Mutating a minibinder against a DUF1553 domain-containing protein

The target, a DUF1553 domain-containing protein from an Acidobacteriota bacterium, or possibly one domain of it: MQALNLLNDPVFFEAAQGLAMRILSEKKGGTADRIRYGFELCTSRPPDSDEIQRLTLYFNRQRDSLKSEPNAVPAMFPNRIDGTDPVDAAAWTGVSSVLLNLDEFITRE

The starting 72-residue minibinder: SVQHARKEMLEFLVPVFELRVLRMSPEKAREAKRRIAAIQSRMERAAASGRLTAEMLRELAEAQQSIIEELQ

This is the structural model for those sequences.
Amino acid sequence: MQALNLLNDPVFFEAAQGLAMRILSEKKGGTADRIRYGFELCTSRPPDSDEIQRLTLYFNRQRDSLKSEPNAVPAMFPNRIDGTDPVDAAAWTGVSSVLLNLDEFITRE
Amino acid sequence: SVQHARKEMLEFLVPVFELRVLRMSPEKAREAKRRIAAIQSRMERAAASGRLTAEMLRELAEAQQSIIEELQ
């Protein structure tokens, strides 16, 4: 119940957008490098290979979904980042939502 | 569409649970996977056929939370 309630909370959604912006602006490597960065920000430890794989799979699913629903892209991530595909930026909001749910302080409610 | 939104919620809930299970001991992880398997399969089939309901999503989220609280 808690994870589903947070997904519909506009404050939580804004935090996910903020984390996505931080990951995109502060880390320039590939998807795995960005997952490591965001994961460490949320959990204070590095992810293992299974965690990277699961999060990479989710990122790719989000990209595919957003490609098929282009009107959802600005709703997920309304900002522009030079050099970043808007679909990718929106997918990082989705990944950031999952990462924030791993932070026990945020999910304790 | 409503079904698209519900599919997105399902696709969010599954990886959140899987990542929490990866942090359990191997014995507890096996039990967690065993307990969630039938419910999750049913939700995935309902999503694929356009029959996913809000009640099903609540059922899954509650089962996930119960498992995490009991085995963590």

The binder's first helix lies across a largely hydrophobic target surface that includes Leu7, Leu55, Tyr58, Val98 and Leu102. The target's Gln62, Ser65 and Glu69 border one end, and its charged Arg45, Asp50, Glu51 and Arg54 the other. The binder's third helix meets the target's N-terminal segment.

All structures and outcomes here come from computational prediction rather than measurement, so real binding may differ. Each design is made from the best so far, called the parent, and mutations always refer to the binder.

1. The first design is p.Met9Asp/p.Arg20Asp/p.Leu22Arg, all in helix 1. Met9 rests on the target's Leu4 and Leu7, Arg20 grazes its Asn101, Leu102 and Thr107, and Leu22 lies against its Asp50 and Glu51. The modelled interface deteriorates sharply, and the binder can no longer be placed reliably. A carboxylate facing leucines is a plausible cause, though the three effects cannot be separated.

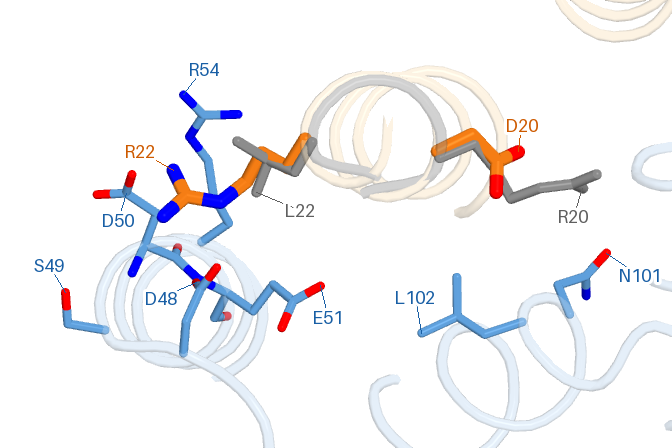
Mutations p.Leu22Arg/p.Arg20Asp on the parent's pose, with old side chains gray, new ones orange, and target residues, including Asp50, Glu51 and Asn101, blue. Here and below, any dashes link polar atoms that lie close in one sampled model; a bond that most other predictions lack is treated as absent in the text.

2. In p.Val16Phe/p.Leu57Glu/p.Gln65Leu, the main contact at stake is that of Val16 with target Val98 and Asn101; Leu57 and Gln65 only brush the target's N-terminal segment. The result is a large deterioration, with no dependable pose. Phenylalanine may be too bulky for the valine's space, but the helix 3 mutations could also contribute.

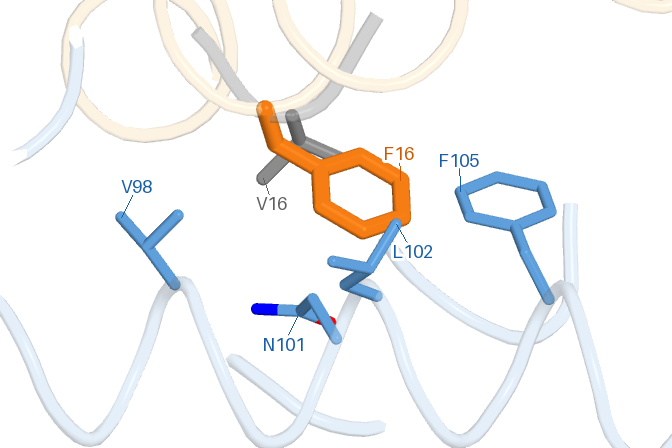
The p.Val16Phe site with target Val98, Asn101, Leu102 and Phe105.

3. Next, p.Val16Ile/p.Arg23His changes the same valine along with Arg23, which lies against the like-charged target Arg45. The modelled interface deteriorates, and the binder's position becomes uncertain. Any relief of charge repulsion is apparently outweighed, perhaps by crowding at position 16 or by loss of the arginine's packing.

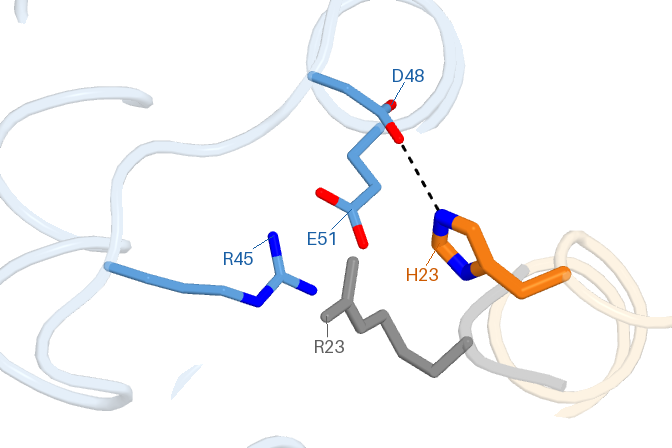
Mutation p.Arg23His beside target Arg45, Asp48 and Glu51.

4. The single mutation p.Gln65Val replaces a helix 3 residue that just reaches target Met1 and Gln2. The modelled interface deteriorates, leaving no trustworthy pose. So marginal a contact does not explain this, although valine's low helix propensity might.

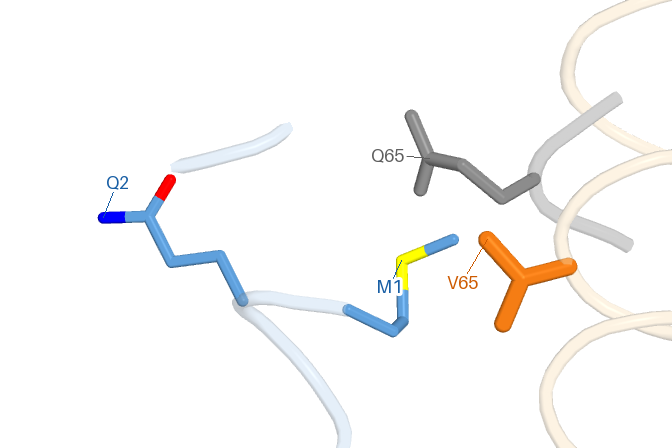
Mutation p.Gln65Val near target Met1 and Gln2.

5. With p.Met9Phe/p.Glu11Lys/p.Arg23Asn, the residues replaced are Met9 on target Leu4 and Leu7, Glu11 at the edge of target Tyr58, and Arg23 against target Arg45. Deterioration is severe, and no clear binding arrangement emerges. A rigid ring at position 9 and the charge reversal at 11 are both candidate causes.

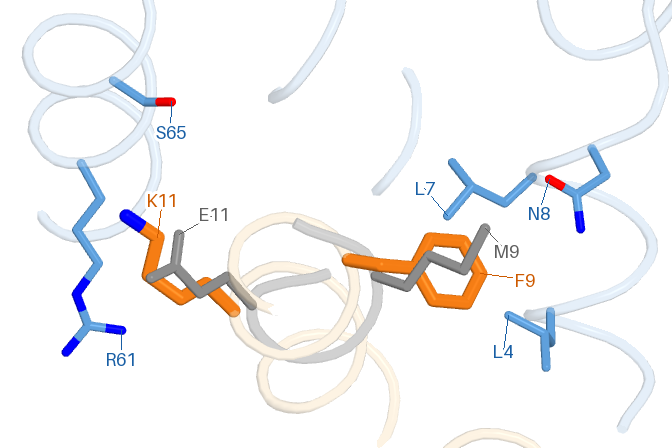
Mutations p.Met9Phe/p.Glu11Lys on the parent's pose, with target Leu4, Leu7, Arg61 and Ser65.

6. The design p.Glu8Gln/p.Leu57Tyr/p.Ala61Ser alters Glu8, which hydrogen-bonds to target Gln62 and Ser65, and two neighbours of target Leu4: Leu57 skims it and Ala61 sits against it. The modelled interface deteriorates. There is no reliable pose to inspect, but a polar serine may be a poor partner for that leucine.

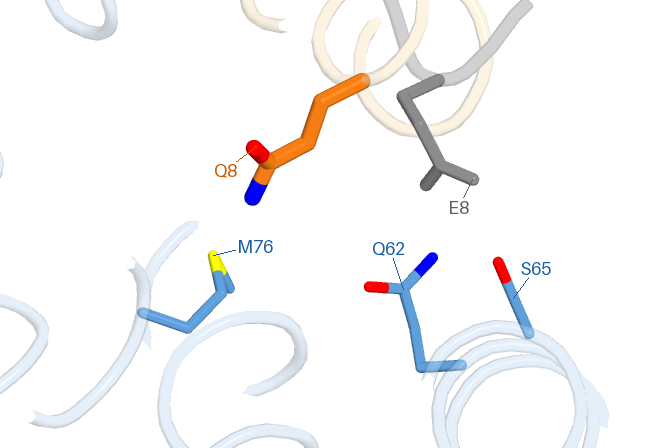
The p.Glu8Gln site with target Gln62, Ser65 and Met76.

7. Mutation p.Leu19Lys changes a helix 1 leucine nestled against target Glu51, Leu55 and Leu102. The modelled interface deteriorates greatly, and the binder loses its defined placement. The likely reason is that burying a charge beside two leucines costs more than pairing with the glutamate could repay.

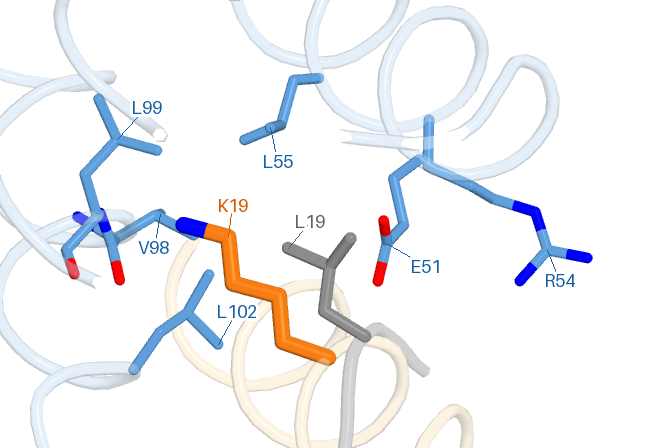
Mutation p.Leu19Lys on the parent's pose, among target Glu51, Arg54, Leu55 and Leu102.

8. In p.Met9Ile/p.Phe12Met, two hydrophobic residues change: Met9, on target Leu4 and Leu7, and the binder's Phe12, on target Ala3, Leu7, Ser97 and Val98. The modelled interface improves, and this design becomes the parent. Ile9 keeps target Leu7, while Met12 meets target Ser97, Val98 and Asn101. Elsewhere, binder Glu11 gains a backbone hydrogen bond with target Tyr58, and binder Pro15 and Arg58 reach target Val98 and Leu4, respectively, though binder Glu8 loses its bond to target Ser65. Flexible methionine may let the helix settle better, but neither mutation is tested alone.

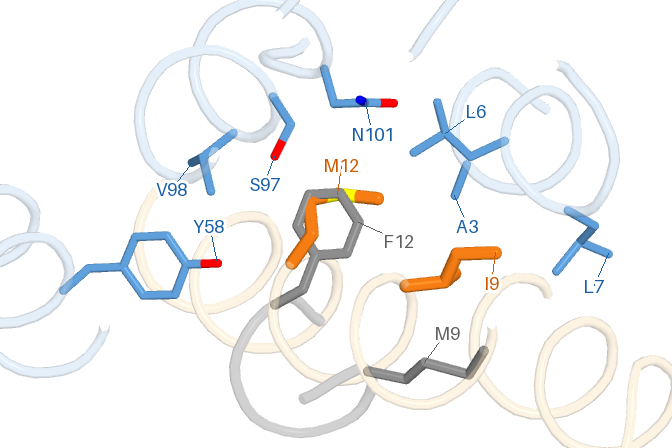
Mutations p.Phe12Met/p.Met9Ile with target Leu7, Ser97, Val98 and Asn101.

9. Next comes p.Glu11Val/p.Leu19Phe/p.Arg20Tyr. In this parent, Glu11 has its backbone bond with the target's Tyr58, Leu19 fits among its Glu51, Arg54, Leu55 and Leu102, and Arg20 forms a salt bridge with its Asp103. The modelled interface deteriorates badly, with no credible pose. Overfilling the leucine's site and removing the salt bridge could each be responsible.

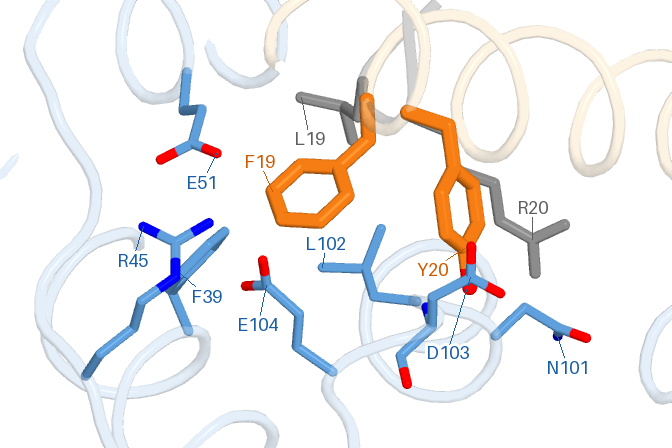
Mutations p.Leu19Phe/p.Arg20Tyr on the parent's pose, with target Glu51, Leu102 and Asp103.

10. The pair p.Leu13Val/p.Glu18Tyr replaces Leu13, in glancing contact with target Ala3, and Glu18, which lies along target Arg54 in a salt bridge. A large deterioration follows, and the binder's placement is unresolved. Loss of the charge pair is the obvious suspect, though valine could also weaken helix 1.

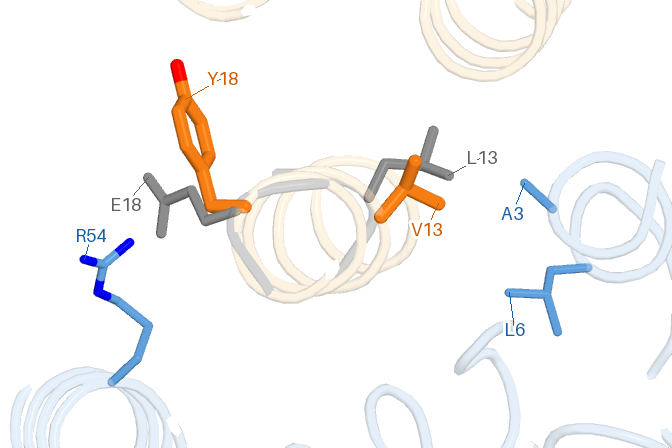
Mutations p.Glu18Tyr/p.Leu13Val on the parent's pose, with target Ala3, Leu6 and Arg54.

11. On helix 3, p.Arg58Leu replaces an arginine that leans on target Leu4. The modelled interface deteriorates steeply, and no firm pose remains. The contacts do not account for this, since leucine would ordinarily suit such a neighbour.

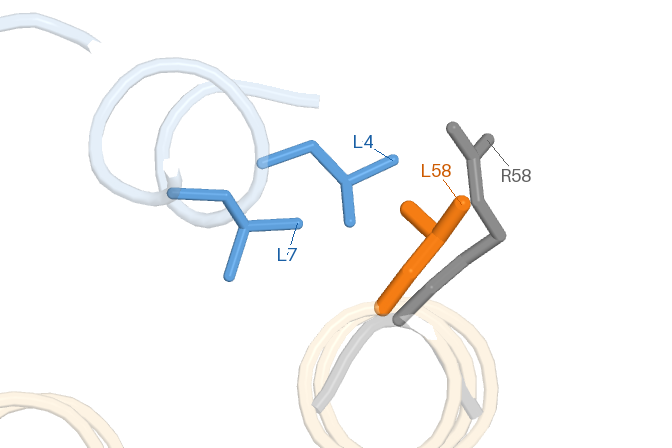
Mutation p.Arg58Leu on the parent's pose, beside target Leu4 and Leu7.

12. Mutation p.Leu22Tyr changes the leucine lying across target Asp50, Glu51 and Arg54. Here the modelled interface deteriorates. Tyr22 hydrogen-bonds to target Asp48 and Asp50 and still touches target Glu51, but binder Glu11 loses its backbone bond with target Tyr58, and binder Pro15 leaves target Val98. The ring may gain its bonds at the edge by shifting the middle of the helix.

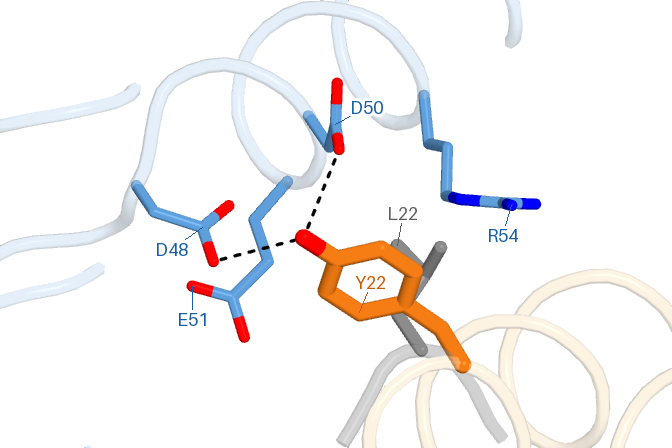
The p.Leu22Tyr site with target Asp48, Asp50, Glu51 and Arg54.

13. With p.Glu18Leu, the salt-bridge partner of target Arg54 is changed on its own. The modelled interface deteriorates heavily, leaving the binder without a convincing position. Both leucine here and tyrosine in design 10 lack the carboxylate, which suggests that the charge pair helps locate helix 1.

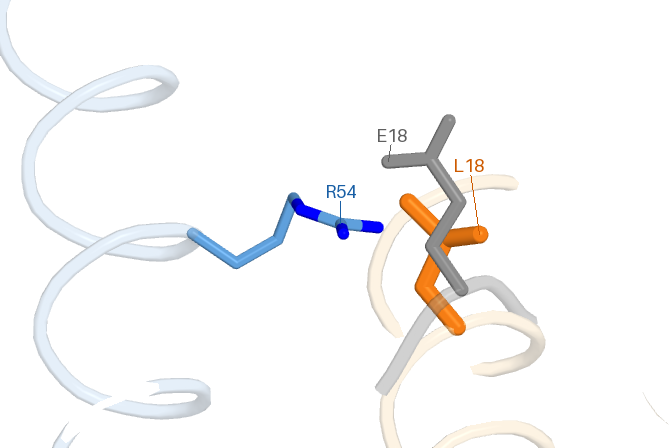
Mutation p.Glu18Leu on the parent's pose, facing target Arg54.

14. Mutation p.Pro15Ala replaces a proline within helix 1 that contacts target Tyr58 and Val98. The modelled interface improves greatly, making this the new parent. Ala15 keeps both partners, while binder His4 and Arg23 gain packing against target Glu69 and Arg45, respectively. Binder Glu11 gives up its backbone bond with target Tyr58, and binder Met12 its contact with target Asn101. Proline cannot donate a helical hydrogen bond, so alanine probably gives a more regular helix that engages at both ends.

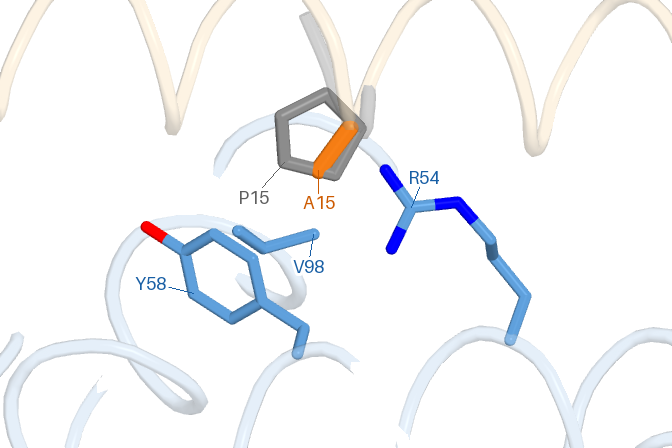
The p.Pro15Ala site with target Arg54, Tyr58 and Val98.

15. In p.Glu8Gln/p.Val14Ile/p.Leu57Tyr, the outgoing Glu8 hydrogen-bonds to the target's Gln62, Val14 grazes its Arg54, and Leu57 rests on its Leu7. The modelled interface improves, and all three mutations are carried forward. Gln8 keeps the bond, Ile14 makes no steady target contact, and Tyr57 lies on target Leu6 while hydrogen-bonding to target Asn8. Binder Ile9 also reaches that asparagine, binder Glu11 bonds to target Gln62, and binder Met12 meets the target's Phe12. The tyrosine is an attractive explanation, but it is not isolated. Design 6 shared two of these mutations, so the difference may lie in its Ser61, in Ile14 here, or in the changed parent.

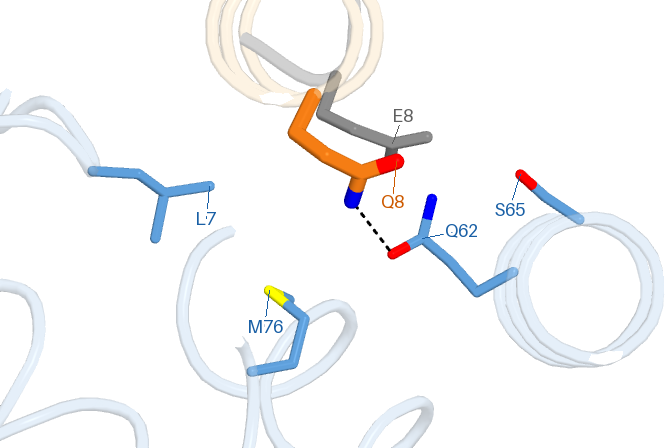
Mutation p.Glu8Gln with target Leu7, Gln62, Ser65 and Met76.

16. The design p.Leu13Gln/p.Gln65Glu changes Leu13, now against target Leu4, and Gln65, which skims target Gln2. The modelled interface deteriorates. Gln13 still contacts that leucine and Glu65 brushes target Ala3, but binder Met12 loses the target's Phe12. A polar amide at position 13 may support this hydrophobic cluster less well.

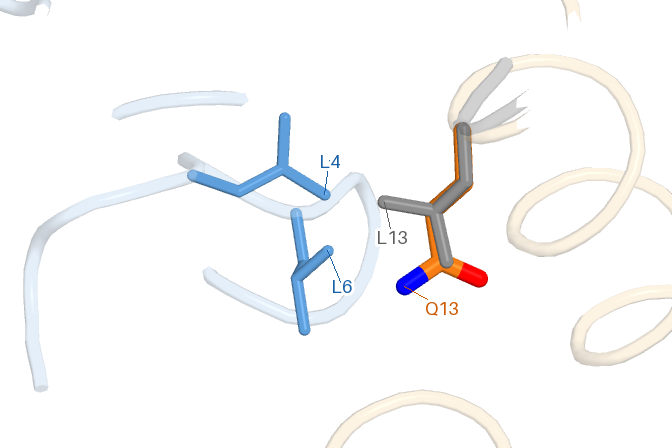
Mutation p.Leu13Gln beside target Leu4 and Leu6.

17. Mutation p.Arg20Leu replaces an arginine that, in this parent, only just reaches target Asn101. The modelled interface deteriorates markedly. Leu20 settles on target Leu102 and Phe105, and binder Glu62 gains target Met1, but binder Ile9 loses target Asn8 and binder Met12 loses target Leu6 and Phe12. The new hydrophobic contact may draw the binder away from a better overall fit.

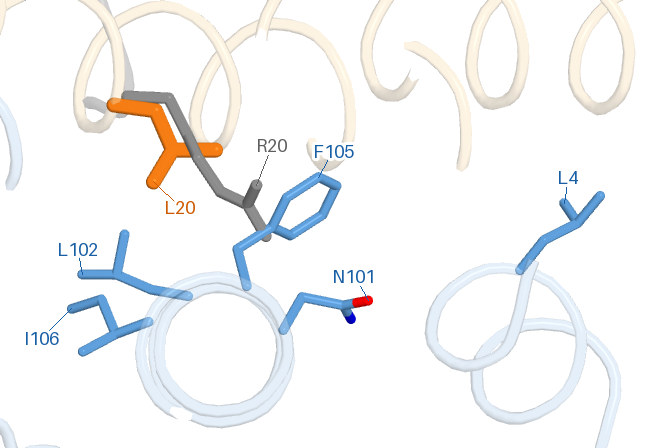
The p.Arg20Leu site with target Asn101, Leu102, Phe105 and Ile106.

18. In p.His4Phe/p.Gln65Glu/p.Ile67Thr, His4 starts out bonded to target Glu69 and touching target Ala72, Gln65 skims target Gln2, and Ile67 has no steady target contact. The modelled interface is essentially unchanged in quality, so the parent stays. Phe4 spreads over target Ser65, Leu66, Glu69 and Ala72, Glu65 grazes target Met1, and Thr67 remains uninvolved. The added packing may offset the loss of the histidine's hydrogen bond and of that between binder Glu11 and target Gln62. Tolerance of Glu65 here also points toward Gln13 as the problem in design 16.

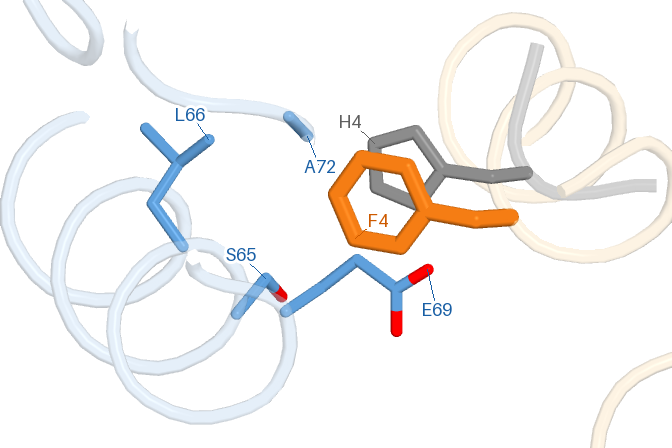
Mutation p.His4Phe with target Ser65, Leu66, Glu69 and Ala72.

19. The design p.His4Leu/p.Met12Tyr/p.Arg23Asn replaces the same histidine, Met12 among target Leu6, Phe12, Ser97 and Val98, and Arg23 beside target Arg45. The modelled interface holds about level, and the parent is retained. Leu4 of the binder touches target Glu69. Tyr12 contacts the target's Ala3, Leu7, Ser97 and Val98, hydrogen-bonding to its Ala3 backbone and Asn101, while Asn23 bonds to target Arg45 and Glu51. Other contacts rearrange: binder Gln8 gains a bond to target Ser65, but binder Ile9 and Tyr57 lose target Asn8, and binder Glu11 loses target Gln62. The gains and losses appear to cancel.

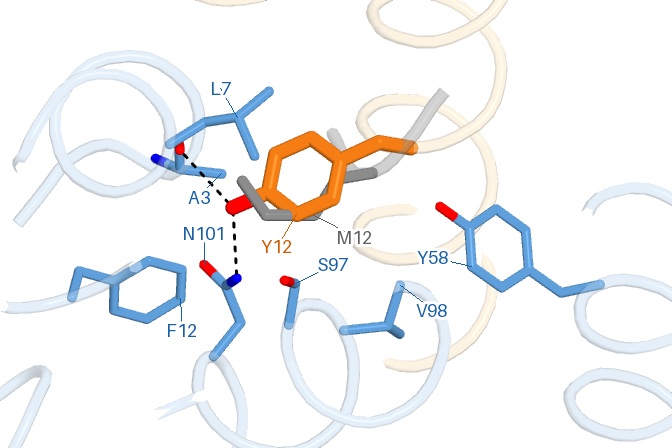
The p.Met12Tyr site with target Ala3, Leu7, Ser97, Val98 and Asn101.

The best overall is design 15, which carries p.Glu8Gln/p.Met9Ile/p.Phe12Met/p.Val14Ile/p.Pro15Ala/p.Leu57Tyr. Its modelled interface is greatly improved over the start and is predicted with confidence.

Its sequence: SVQHARKQILEMLIAVFELRVLRMSPEKAREAKRRIAAIQSRMERAAASGRLTAEMYRELAEAQQSIIEELQ

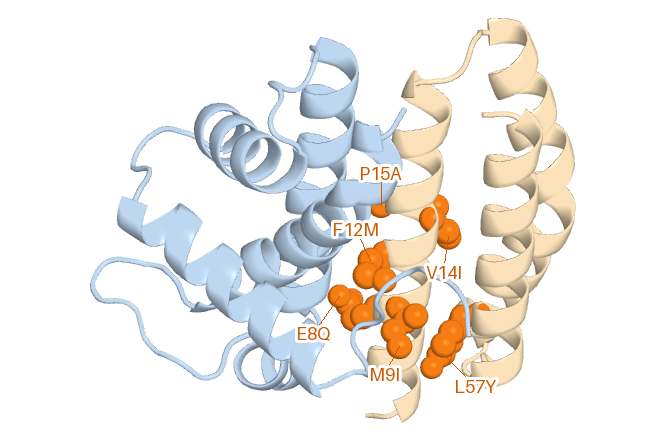
The final complex, with the target pale blue, the binder pale orange, and side chains that differ from the start as orange spheres.

For this target, the predictions favor a regular first helix with modestly sized hydrophobic side chains along its contact face. Binder Ile9, Met12 and Leu13 cover the target's N-terminal leucines, with the methionine extending to target Phe12, Ser97 and Val98. Binder Ala15 and Val16 sit over target Val98, and binder Leu19 and Leu22 continue the stripe past target Leu55 and Leu102 to the charged rim. Alanine in place of proline at position 15 is the clearest single gain.

Around that stripe, they favor specific polar partners: a carboxylate at binder position 18 for target Arg54, hydrogen-bonding side chains at 8 and 11 for target Gln62, and probably tyrosine at 57 for target Leu6 and Asn8. Binder positions 4, 12 and 23 accept some alternatives, at least in combination, without net benefit.

The predictions argue against lysine at binder position 19, loss of the acid at 18, tyrosine at 22, valine at 65, and leucine in place of Arg20 or Arg58. Less certainly, because the mutations came in groups, they disfavor extra bulk at 16 and 19, a charge or ring at 9, and a polar residue at 13. New contacts at the edge are a poor trade in these models when they loosen the packing at the centre.